The target is a STAS/SEC14 domain-containing protein from Gammaproteobacteria.

Target sequence: MGIEHGEVSISLKGNIIVVRNVGAFNEYGAQQYTSGIEAIVNDLQDTSFSILINNLEFLGGTPEAYQELENYNVWLNQQKLIAKAMVITSNTTLDVINKLSPSRASQQTRSFDNEKDAMNWLQTIS

Starting nanobody (VHH), numbered sequentially along the chain: EVQLVESGGGVVQPGGSLRLSCAASGFTGGLGNMYWYRQAAGIERELIAAILVGDWKYYVDSVKGRFTISRDNSENTMYLQMNSLRAEDTGLYYCATILESESGGVYDYWGQGTLVTVSS

Predicted complex (target, then binder):
């Protein structure tokens, strides 16, 4: 029996961290997401970076997962983040993310319905 | 075809109670995330409650403690029990769900709404 819920893939393309989230997340799955990004950001040291988050197949999370997300966004607000693009087609899911992680409101963020437009935007401003 | 049908709205005095229902049909599998939104006159439709993956529940502060969301997966129906109703709860109440489309991606599906009037 696994204790994580949700699948996370994370890669780095230049200074753009690319994340894909699939399924529903508990706190351990959320920690896979946040710890993975934290590790890459720490390895980038003084380099400014952007994040592309593909949430097309993201089904939300537990309250504890959203608390982890909020703690992470407090930390992220202190990093050299240029911009964050979220690829998402569910406005109800986006509403929950915004309600449960209000610290993301101070970030330069945009939502897109496809990765191509999200990546184009990030490359334009990165 | 995915359909959501709200029912149970009506006119109630302040302090009263109503129970809204949202019957879902036309999809395969069980219920995923489900949501209640409300729209008061002159205001954007706002999320007020959700029942999410793992059967855990979210409420905005203005309804927390007064409203209870629940669901019956055997009937594919979500409920909103509204107690201690106030005039500011007046509005059109919508249910929503998310489903993965055949082309990929997770999309919102909406009911047509049920009207709740709390008359002073």
């Amino acid at each position: 029996m696994g204790i994580e819920h949700g699948e996370v893939s994370i890669s780095l393309k230049g200074n753009i961290i690319v994340v894909r989230n699939v399924g529903a997340f508990n706190e351990y799955g959320a920690q896979q997401y946040t710890s993975g990004i934290e590790a890459i950001v720490n390895d980038l040291q003084d380099t400014s970076f952007s994040i592309l988050i593909n949430n097309l197949e993201f089904l939300g999370g537990t309250p504890e997962a959203y608390q982890e997300l909020e703690n992470y966004n407090v930390w992220l607000n202190q990093q050299k983040l240029i911009a964050k693009a979220m690829v998402i087609t569910s406005n109800t899911t986006l509403d929950v993310i915004n309600k449960l992680s209000p610290s993301r409101a101070s970030q330069q963020t945009r939502s897109f319905d496809n990765e191509k437009d999200a990546m184009n935007w990030l490359q334009t401003i990165s | 075809e995915v359909q959501l049908v709200e029912s149970g709205g009506g006119v109630v005095q302040p302090g009263g109670s109503l129970r809204l229902s949202c019957a879902a049909s036309g999809f395969t599998g069980g219920l995923g995330n489900m949501y209640w939104y409300r729209q008061a006159a002159g205001i954007e439709r706002e999320l007020i409650a959700a029942i999410l993956v793992g059967d855990w529940k979210y409420y905005v502060d203005s309804v927390k403690g007064r409203f209870t969301i629940s669901r019956d997966n055997s009937e594919n129906t979500m409920y909103l029990q509204m107690n201690s109703l106030r005039a500011e709860d007046t509005g059109l109440y919508y249910c929503a769900t998310i489903l993965e489309s055949e082309s990929g991606g997770v999309y919102d599906y909406w009911g047509q709404g049920t009207l709740v009037t709390v008359s002073s």

Every structure and effect described here is a computed prediction, and none rests on a binding measurement.

## Variant 1: N33→E

The CDR1 mutation N33→E is predicted to be beneficial, and this variant replaces the starting design as the parent. Binder N33 hydrogen-bonds to the backbone of target L59, whereas the glutamate only grazes the target loop at L59, G60 and G61. New packing appears elsewhere, between binder Y37 and target D95 and between binder V53 and target G60 and G61. Since a hydrogen bond is given up, the gain may come from the way the surrounding interface settles.

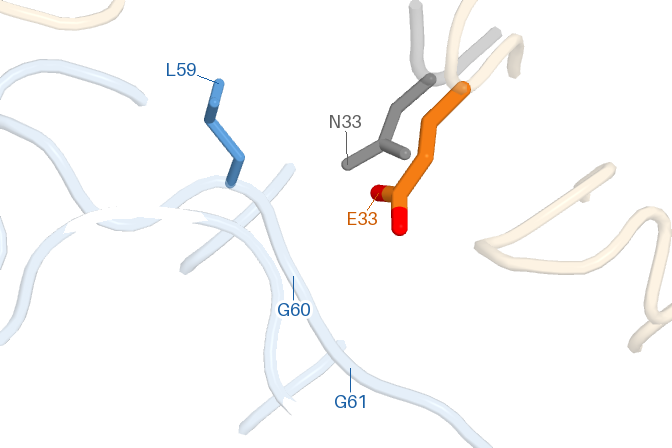
N33→E beside target L59, G60 and G61, with the old side chain in gray, the new one in orange and target residues in blue. These views use one predicted model apiece and draw its polar contacts as dashes; the text goes by what most predictions agree on, which may be fewer bonds.

## Variant 2: A96→R

A96→R, at the base of CDR3, is strongly disfavored by the calculation and is not kept. The parent's alanine makes only marginal contact with target T92, and with arginine the nanobody cannot be placed reliably on the target. Binder Y35, Y37, D108 and W110 already surround that threonine, so there is probably little room for a long, charged side chain.

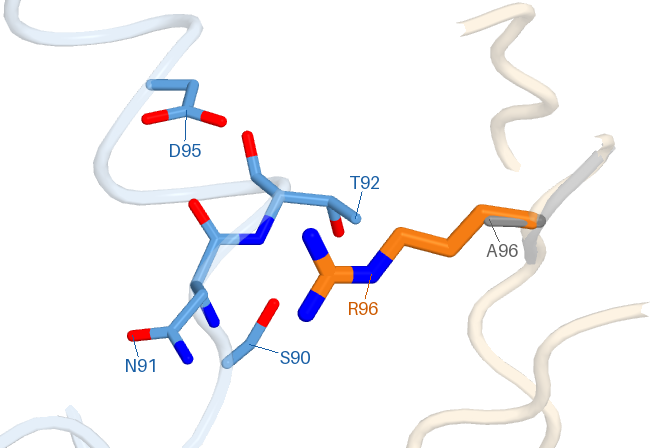
A96→R superimposed on the parent's pose, with target S90, N91, T92 and D95.

## Variant 3: E33→D

With E33→D, the design scores far below the parent, so E33 stays. The aspartate lies loosely against target L59, G60 and Y66, and the packing that arrived with glutamate disappears: binder Y37 against target D95, and binder V53 against target G60 and G61. Both side chains are acidic, which points to length as the relevant difference. The shorter one may hold its carboxylate where the target loop accommodates it poorly.

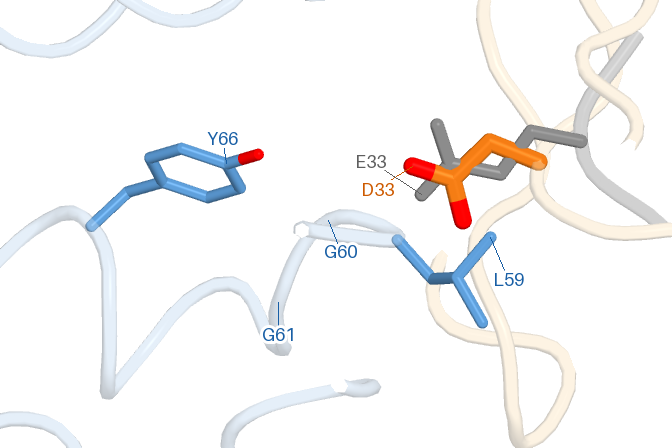
E33→D with target L59, G60, G61 and Y66.

## Variant 4: G105→K

The modelled interaction gets stronger with G105→K in CDR3, and the mutation joins E33 in the parent. Glycine hardly reaches target L56 and E57, while lysine rests against L56, plausibly through the aliphatic part of its side chain. In addition, binder L47 packs against target D95, and binder E100 meets target L59 and no longer sits close to the like charge of target E57. Both the added nonpolar contact and the relief of repulsion could contribute.

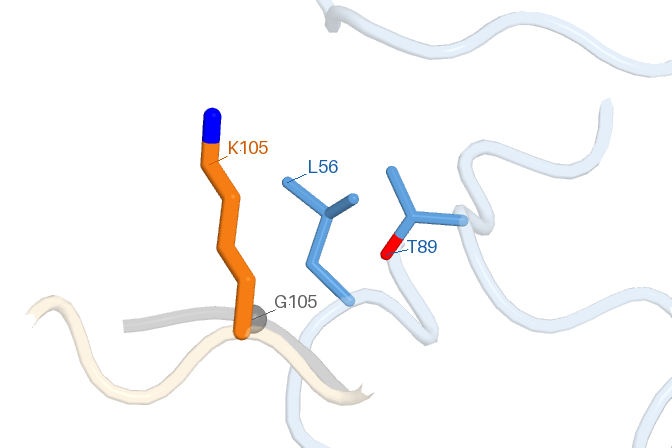
G105→K next to target L56 and T89.

## Variant 5: V53→H

V53→H in CDR2 is predicted to be neutral, and the parent keeps its valine. Valine lies against target G60 and G61; histidine retains G61 and exchanges G60 for target A24. The packing of binder L47 against target D95 is also lost. This part of the target appears to accept a larger, more polar side chain without rewarding it.

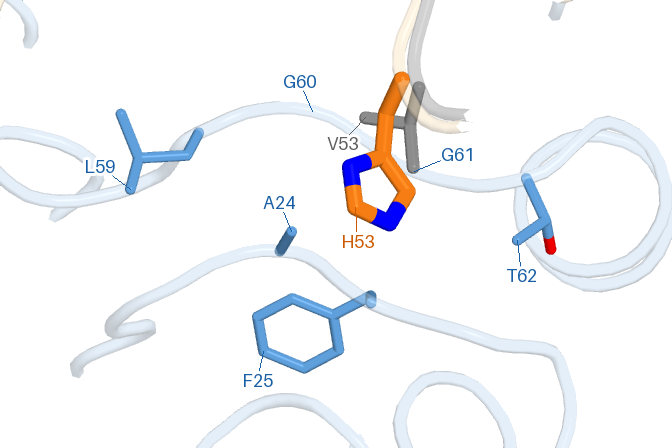
V53→H among target A24, F25 and the loop from L59 to T62.

## Variant 6: I98→M/E100→P/K105→I

The CDR3 combination I98→M/E100→P/K105→I yields a predicted gain, and all three mutations pass into the parent. Binder I98 only brushes target L59, S90, T92 and T93, whereas the longer, more flexible methionine packs against L59. Proline preserves the contact that binder E100 makes with the same leucine. Isoleucine at 105 keeps the contact with target L56 and adds target T89.

Together, the mutations replace two charged residues and present a more hydrophobic surface to the two target leucines, and proline may also stiffen the loop. Their individual contributions cannot be separated, although a positive charge at 105 is evidently dispensable in this setting.

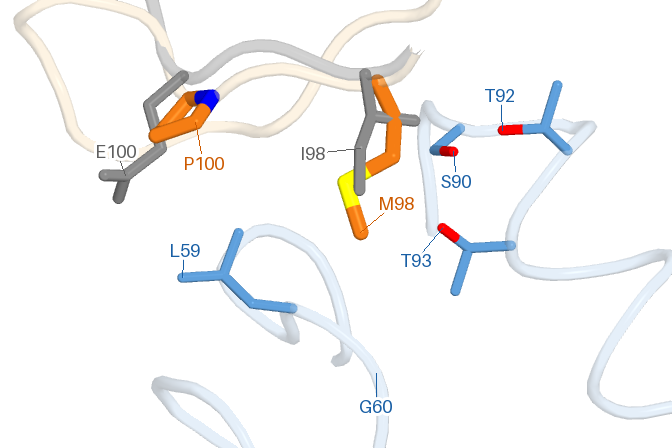
I98→M and E100→P with target L59, G60, S90, T92 and T93.

## Variant 7: Y58→R

A large predicted loss follows from Y58→R in CDR2, leaving the parent unchanged. The tyrosine lies against K99 and L100 on a target helix, and the arginine variant has no dependable binding geometry. An aromatic ring suits the leucine and the aliphatic stem of the lysine. Arginine removes that ring and would bring a positive charge near target K99, either of which could account for the result.

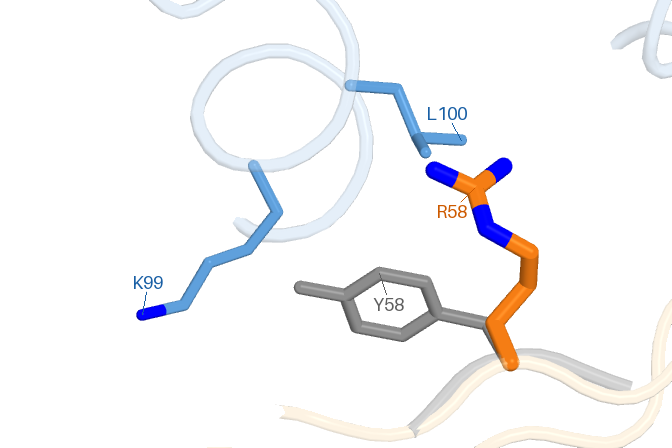
Y58→R overlaid on the parent's pose beside target K99 and L100.

## Variant 8: L52→E/G104→R/Y107→Q

L52→E/G104→R/Y107→Q is predicted to be strongly deleterious and is not carried forward. Binder R104 forms a salt bridge with target E57, which the glycine scarcely contacts. However, binder L52 packs against target V96 and binder Y107 against target T89, and neither polar replacement keeps a consistent contact with the target. Binder V53 also loses target G60 and G61, and binder W56 loses target T62. The lost packing seems to outweigh the new charge pair, though no single mutation can be held responsible.

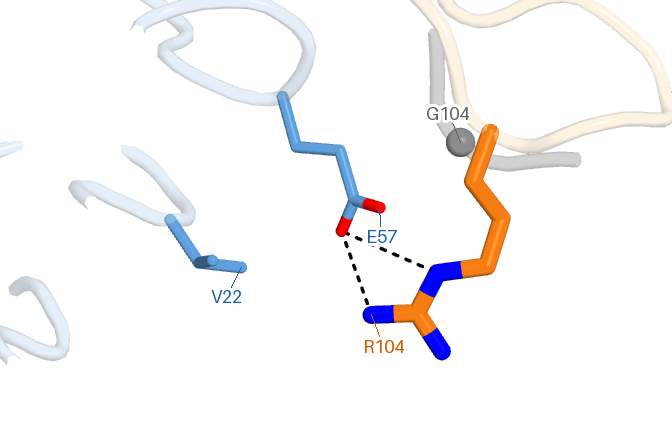
G104→R with target V22 and E57.

## Variant 9: M98→Q

M98→Q scores level with the parent, which retains methionine. In place of packing against target L59, the glutamine hydrogen-bonds to the backbone of that residue and to target T93. The two side chains have similar reach, and the target offers both nonpolar surface and polar groups here, so one kind of contact appears to compensate for the other.

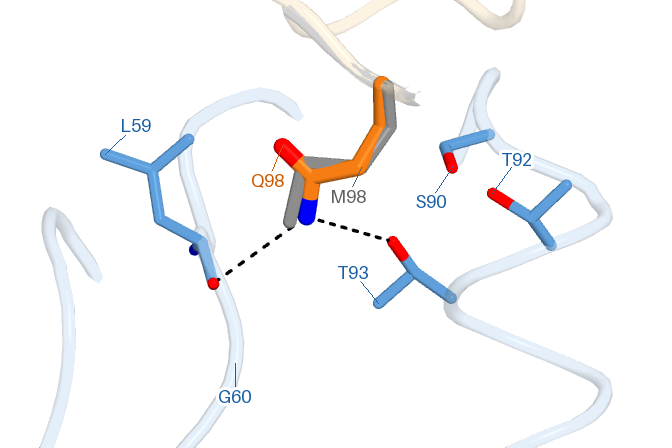
M98→Q near target L59, G60, S90, T92 and T93.

## Variant 10: L52→V/I105→D/D108→Y

With L52→V/I105→D/D108→Y, the modelled interaction gets much weaker, and the parent stands. No trustworthy complex is obtained, so any explanation rests on the parent's contacts. There, binder D108 hydrogen-bonds to target S90 and T92 and to the backbone of N91 and T92, an arrangement that a bulky tyrosine is unlikely to reproduce. Aspartate at 105 would put a charge against target L56, and valine at 52 may fall short of target V96. Any of the three could contribute.

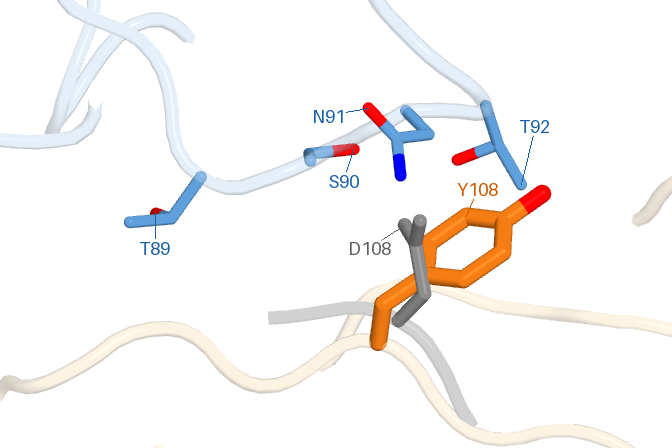
D108→Y placed on the parent's pose, with target T89, S90, N91 and T92.

## Variant 11: Y58→F

The calculation is indifferent to Y58→F, and tyrosine is retained. Phenylalanine rests against target K99 and L100 just as tyrosine does. The hydroxyl therefore seems to add little, and the contrast with arginine suggests that an uncharged aromatic ring is the useful feature.

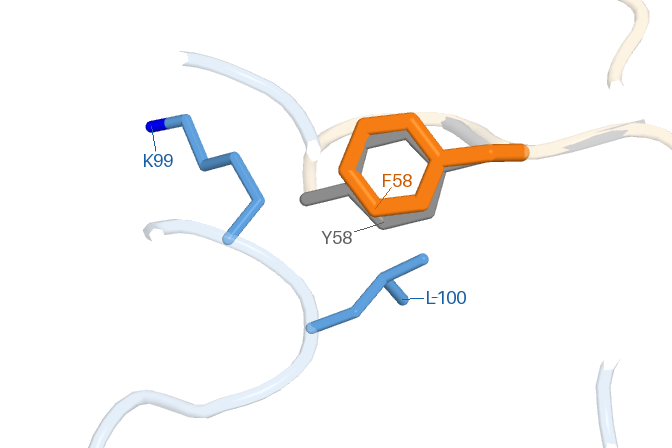
Y58→F against target K99 and L100.

## Variant 12: V106→A

V106→A in CDR3 brings neither a predicted gain nor a loss and is not adopted. Alanine gives up the valine's packing against target E57 and L59, but its backbone still hydrogen-bonds to the backbone of target L56 and to target T89. This position seems to work chiefly through its main chain, which the smaller residue leaves in place.

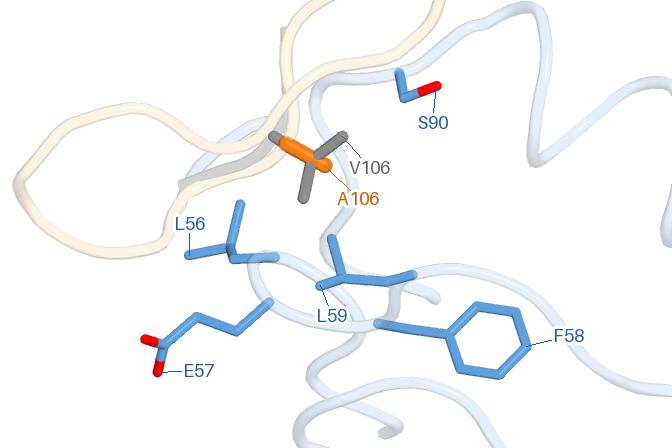
V106→A with target L56, E57, F58, L59 and S90.

## Variant 13: A96→D/S103→G/D108→R

The variant A96→D/S103→G/D108→R scores far below the parent and is set aside. Its position on the target is too uncertain for new contacts to be assigned. Arginine at 108 would replace a compact hydrogen-bond acceptor with a long donor, a poor match for the target backbone around N91 and T92. Aspartate at 96 would add a charge beside target T92, while binder S103 has only a glancing contact with target E57 to lose. The mutations at 96 and 108 are the likelier causes, but neither is tested alone.

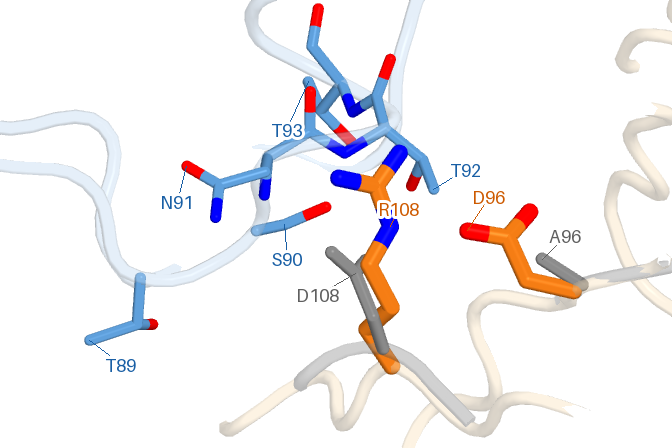
D108→R and A96→D superimposed on the parent's pose, along target T89 to T93.

## Variant 14: Y58→W

Y58→W leaves the modelled interaction about as strong as before, so the parent keeps Y58. Tryptophan maintains the packing against target K99 but not that against L100. Its broader ring may make up for the missing contact. Tyrosine, phenylalanine and tryptophan thus perform alike, consistent with a general preference for an aromatic side chain.

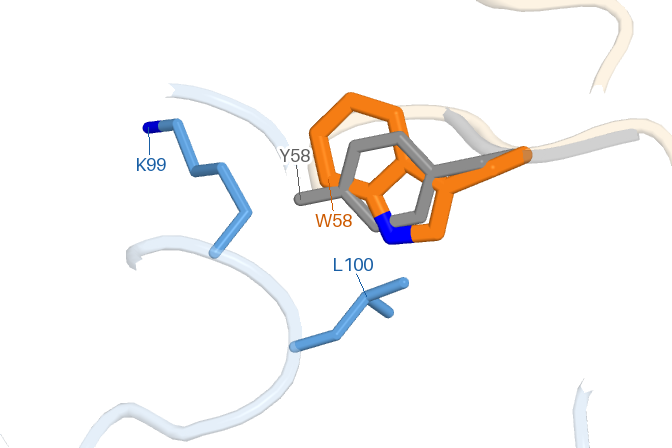
Y58→W alongside target K99 and L100.

## Variant 15: V53→I

No appreciable change is predicted for V53→I, and valine remains. Isoleucine packs against target G60, where valine covers both G60 and G61. As with histidine, extra bulk brings no advantage, perhaps because these glycines present a shallow stretch of backbone with no pocket to fill.

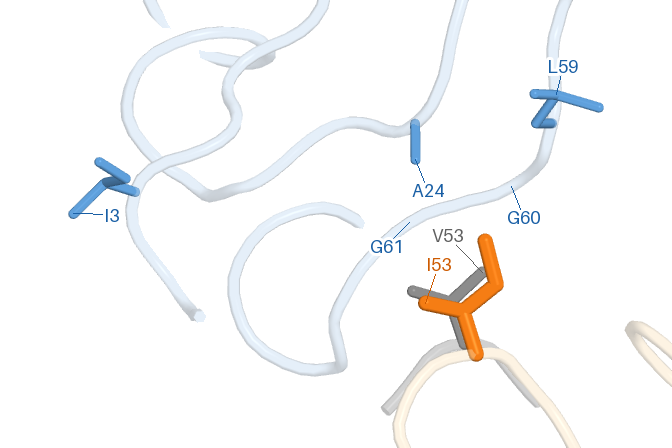
V53→I with target I3, A24, L59, G60 and G61.

## Variant 16: W56→F

The CDR2 mutation W56→F is neither favored nor disfavored by the calculation, and the parent is unchanged. Tryptophan spans target T62, P63, Y66 and L100, of which phenylalanine keeps only P63. Meanwhile, binder E33 gains a hydrogen bond to the backbone of target G61, and binder V53 comes against target T62. These adjustments by neighbors may offset the smaller ring.

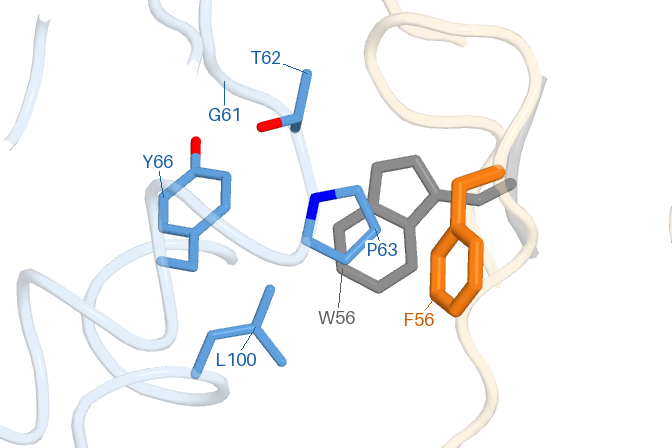
W56→F among target G61, T62, P63, Y66 and L100.

## Variant 17: E33→I

With E33→I, the design scores about the same as the parent, and glutamate is kept. Isoleucine only skims target L59, so direct contact remains sparse, while binder Y35 gains a hydrogen bond to target T92. A negative charge at 33 is apparently unnecessary. Glutamate and isoleucine both have more aliphatic character than asparagine or aspartate, which may matter, but their direct contacts do not explain the preference.

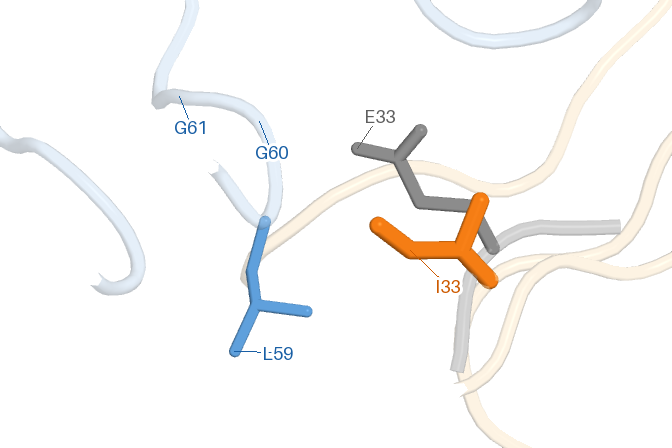
E33→I beside target L59, G60 and G61.

## Variant 18: Y35→H/W56→K/A96→K

Y35→H/W56→K/A96→K produces a large predicted loss and is not retained. The calculation finds no well-defined complex. In the parent, binder Y35 lies against target T92 and V96, and histidine would offer them a smaller, more polar ring. Lysine at 56 would replace the aromatic surface facing target T62, P63, Y66 and L100, and lysine at 96 resembles the arginine that is disfavored on its own. The loss cannot be apportioned among the three.

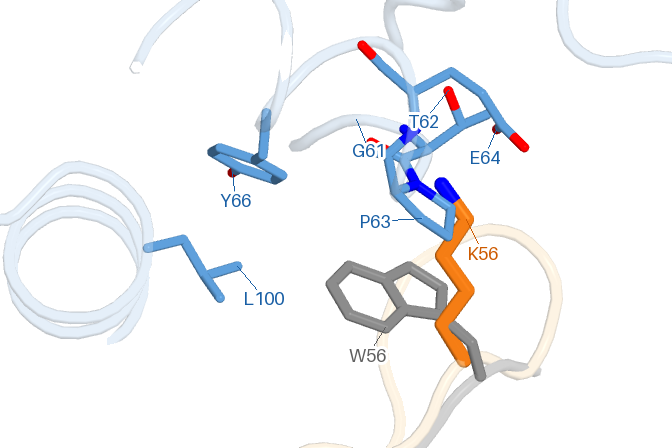
W56→K overlaid on the parent's pose, with target G61 to E64, Y66 and L100.

## Final design and interface preferences

The best design overall is variant 6, which carries N33→E/I98→M/E100→P/G105→I relative to the starting nanobody. It scores far above the start, and its interface is predicted with confidence.

Final sequence: EVQLVESGGGVVQPGGSLRLSCAASGFTGGLGEMYWYRQAAGIERELIAAILVGDWKYYVDSVKGRFTISRDNSENTMYLQMNSLRAEDTGLYYCATMLPSESGIVYDYWGQGTLVTVSS

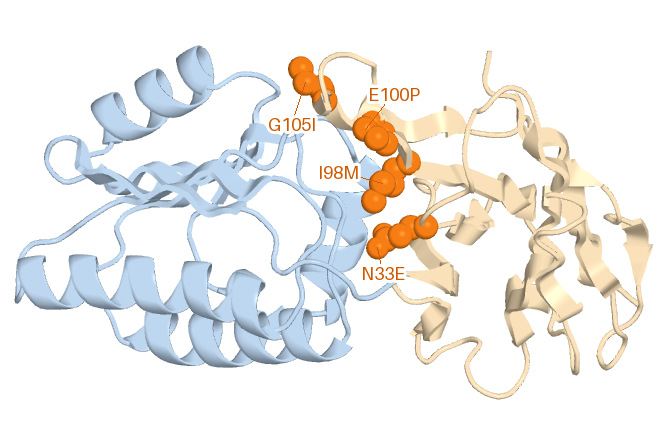
The whole final complex, with the target in pale blue, the binder in pale orange and the side chains that differ from the start as orange spheres.

The predictions favor a CDR3 that covers target L56, L59 and T89 with uncharged, largely nonpolar side chains, supplied here by binder M98, P100, I105 and Y107. Glutamine serves equally well at 98, and binder position 106 accepts valine or alanine with its backbone hydrogen bonds intact. Binder D108 provides the main polar attachment, to target S90, N91 and T92, and is best kept, although its replacements are seen only alongside other mutations.

Against the target helix running from T92 to L100, the modelled interface uses aromatic and aliphatic residues: binder Y35, Y37, L47, L52, Y58 and W110, with Y37 also hydrogen-bonding to target D95. Tyrosine, phenylalanine and tryptophan all suit binder position 58. Near target G60 to P63, the calculation accepts tryptophan or phenylalanine at binder position 56, valine, isoleucine or histidine at 53, and glutamate or isoleucine at 33.

The predictions argue against aspartate at binder position 33, arginine at 58 and a long, charged residue in place of A96. They also disfavor the combinations that put charges on the nonpolar contacts of binder L52, W56 or I105, even when a salt bridge is gained elsewhere.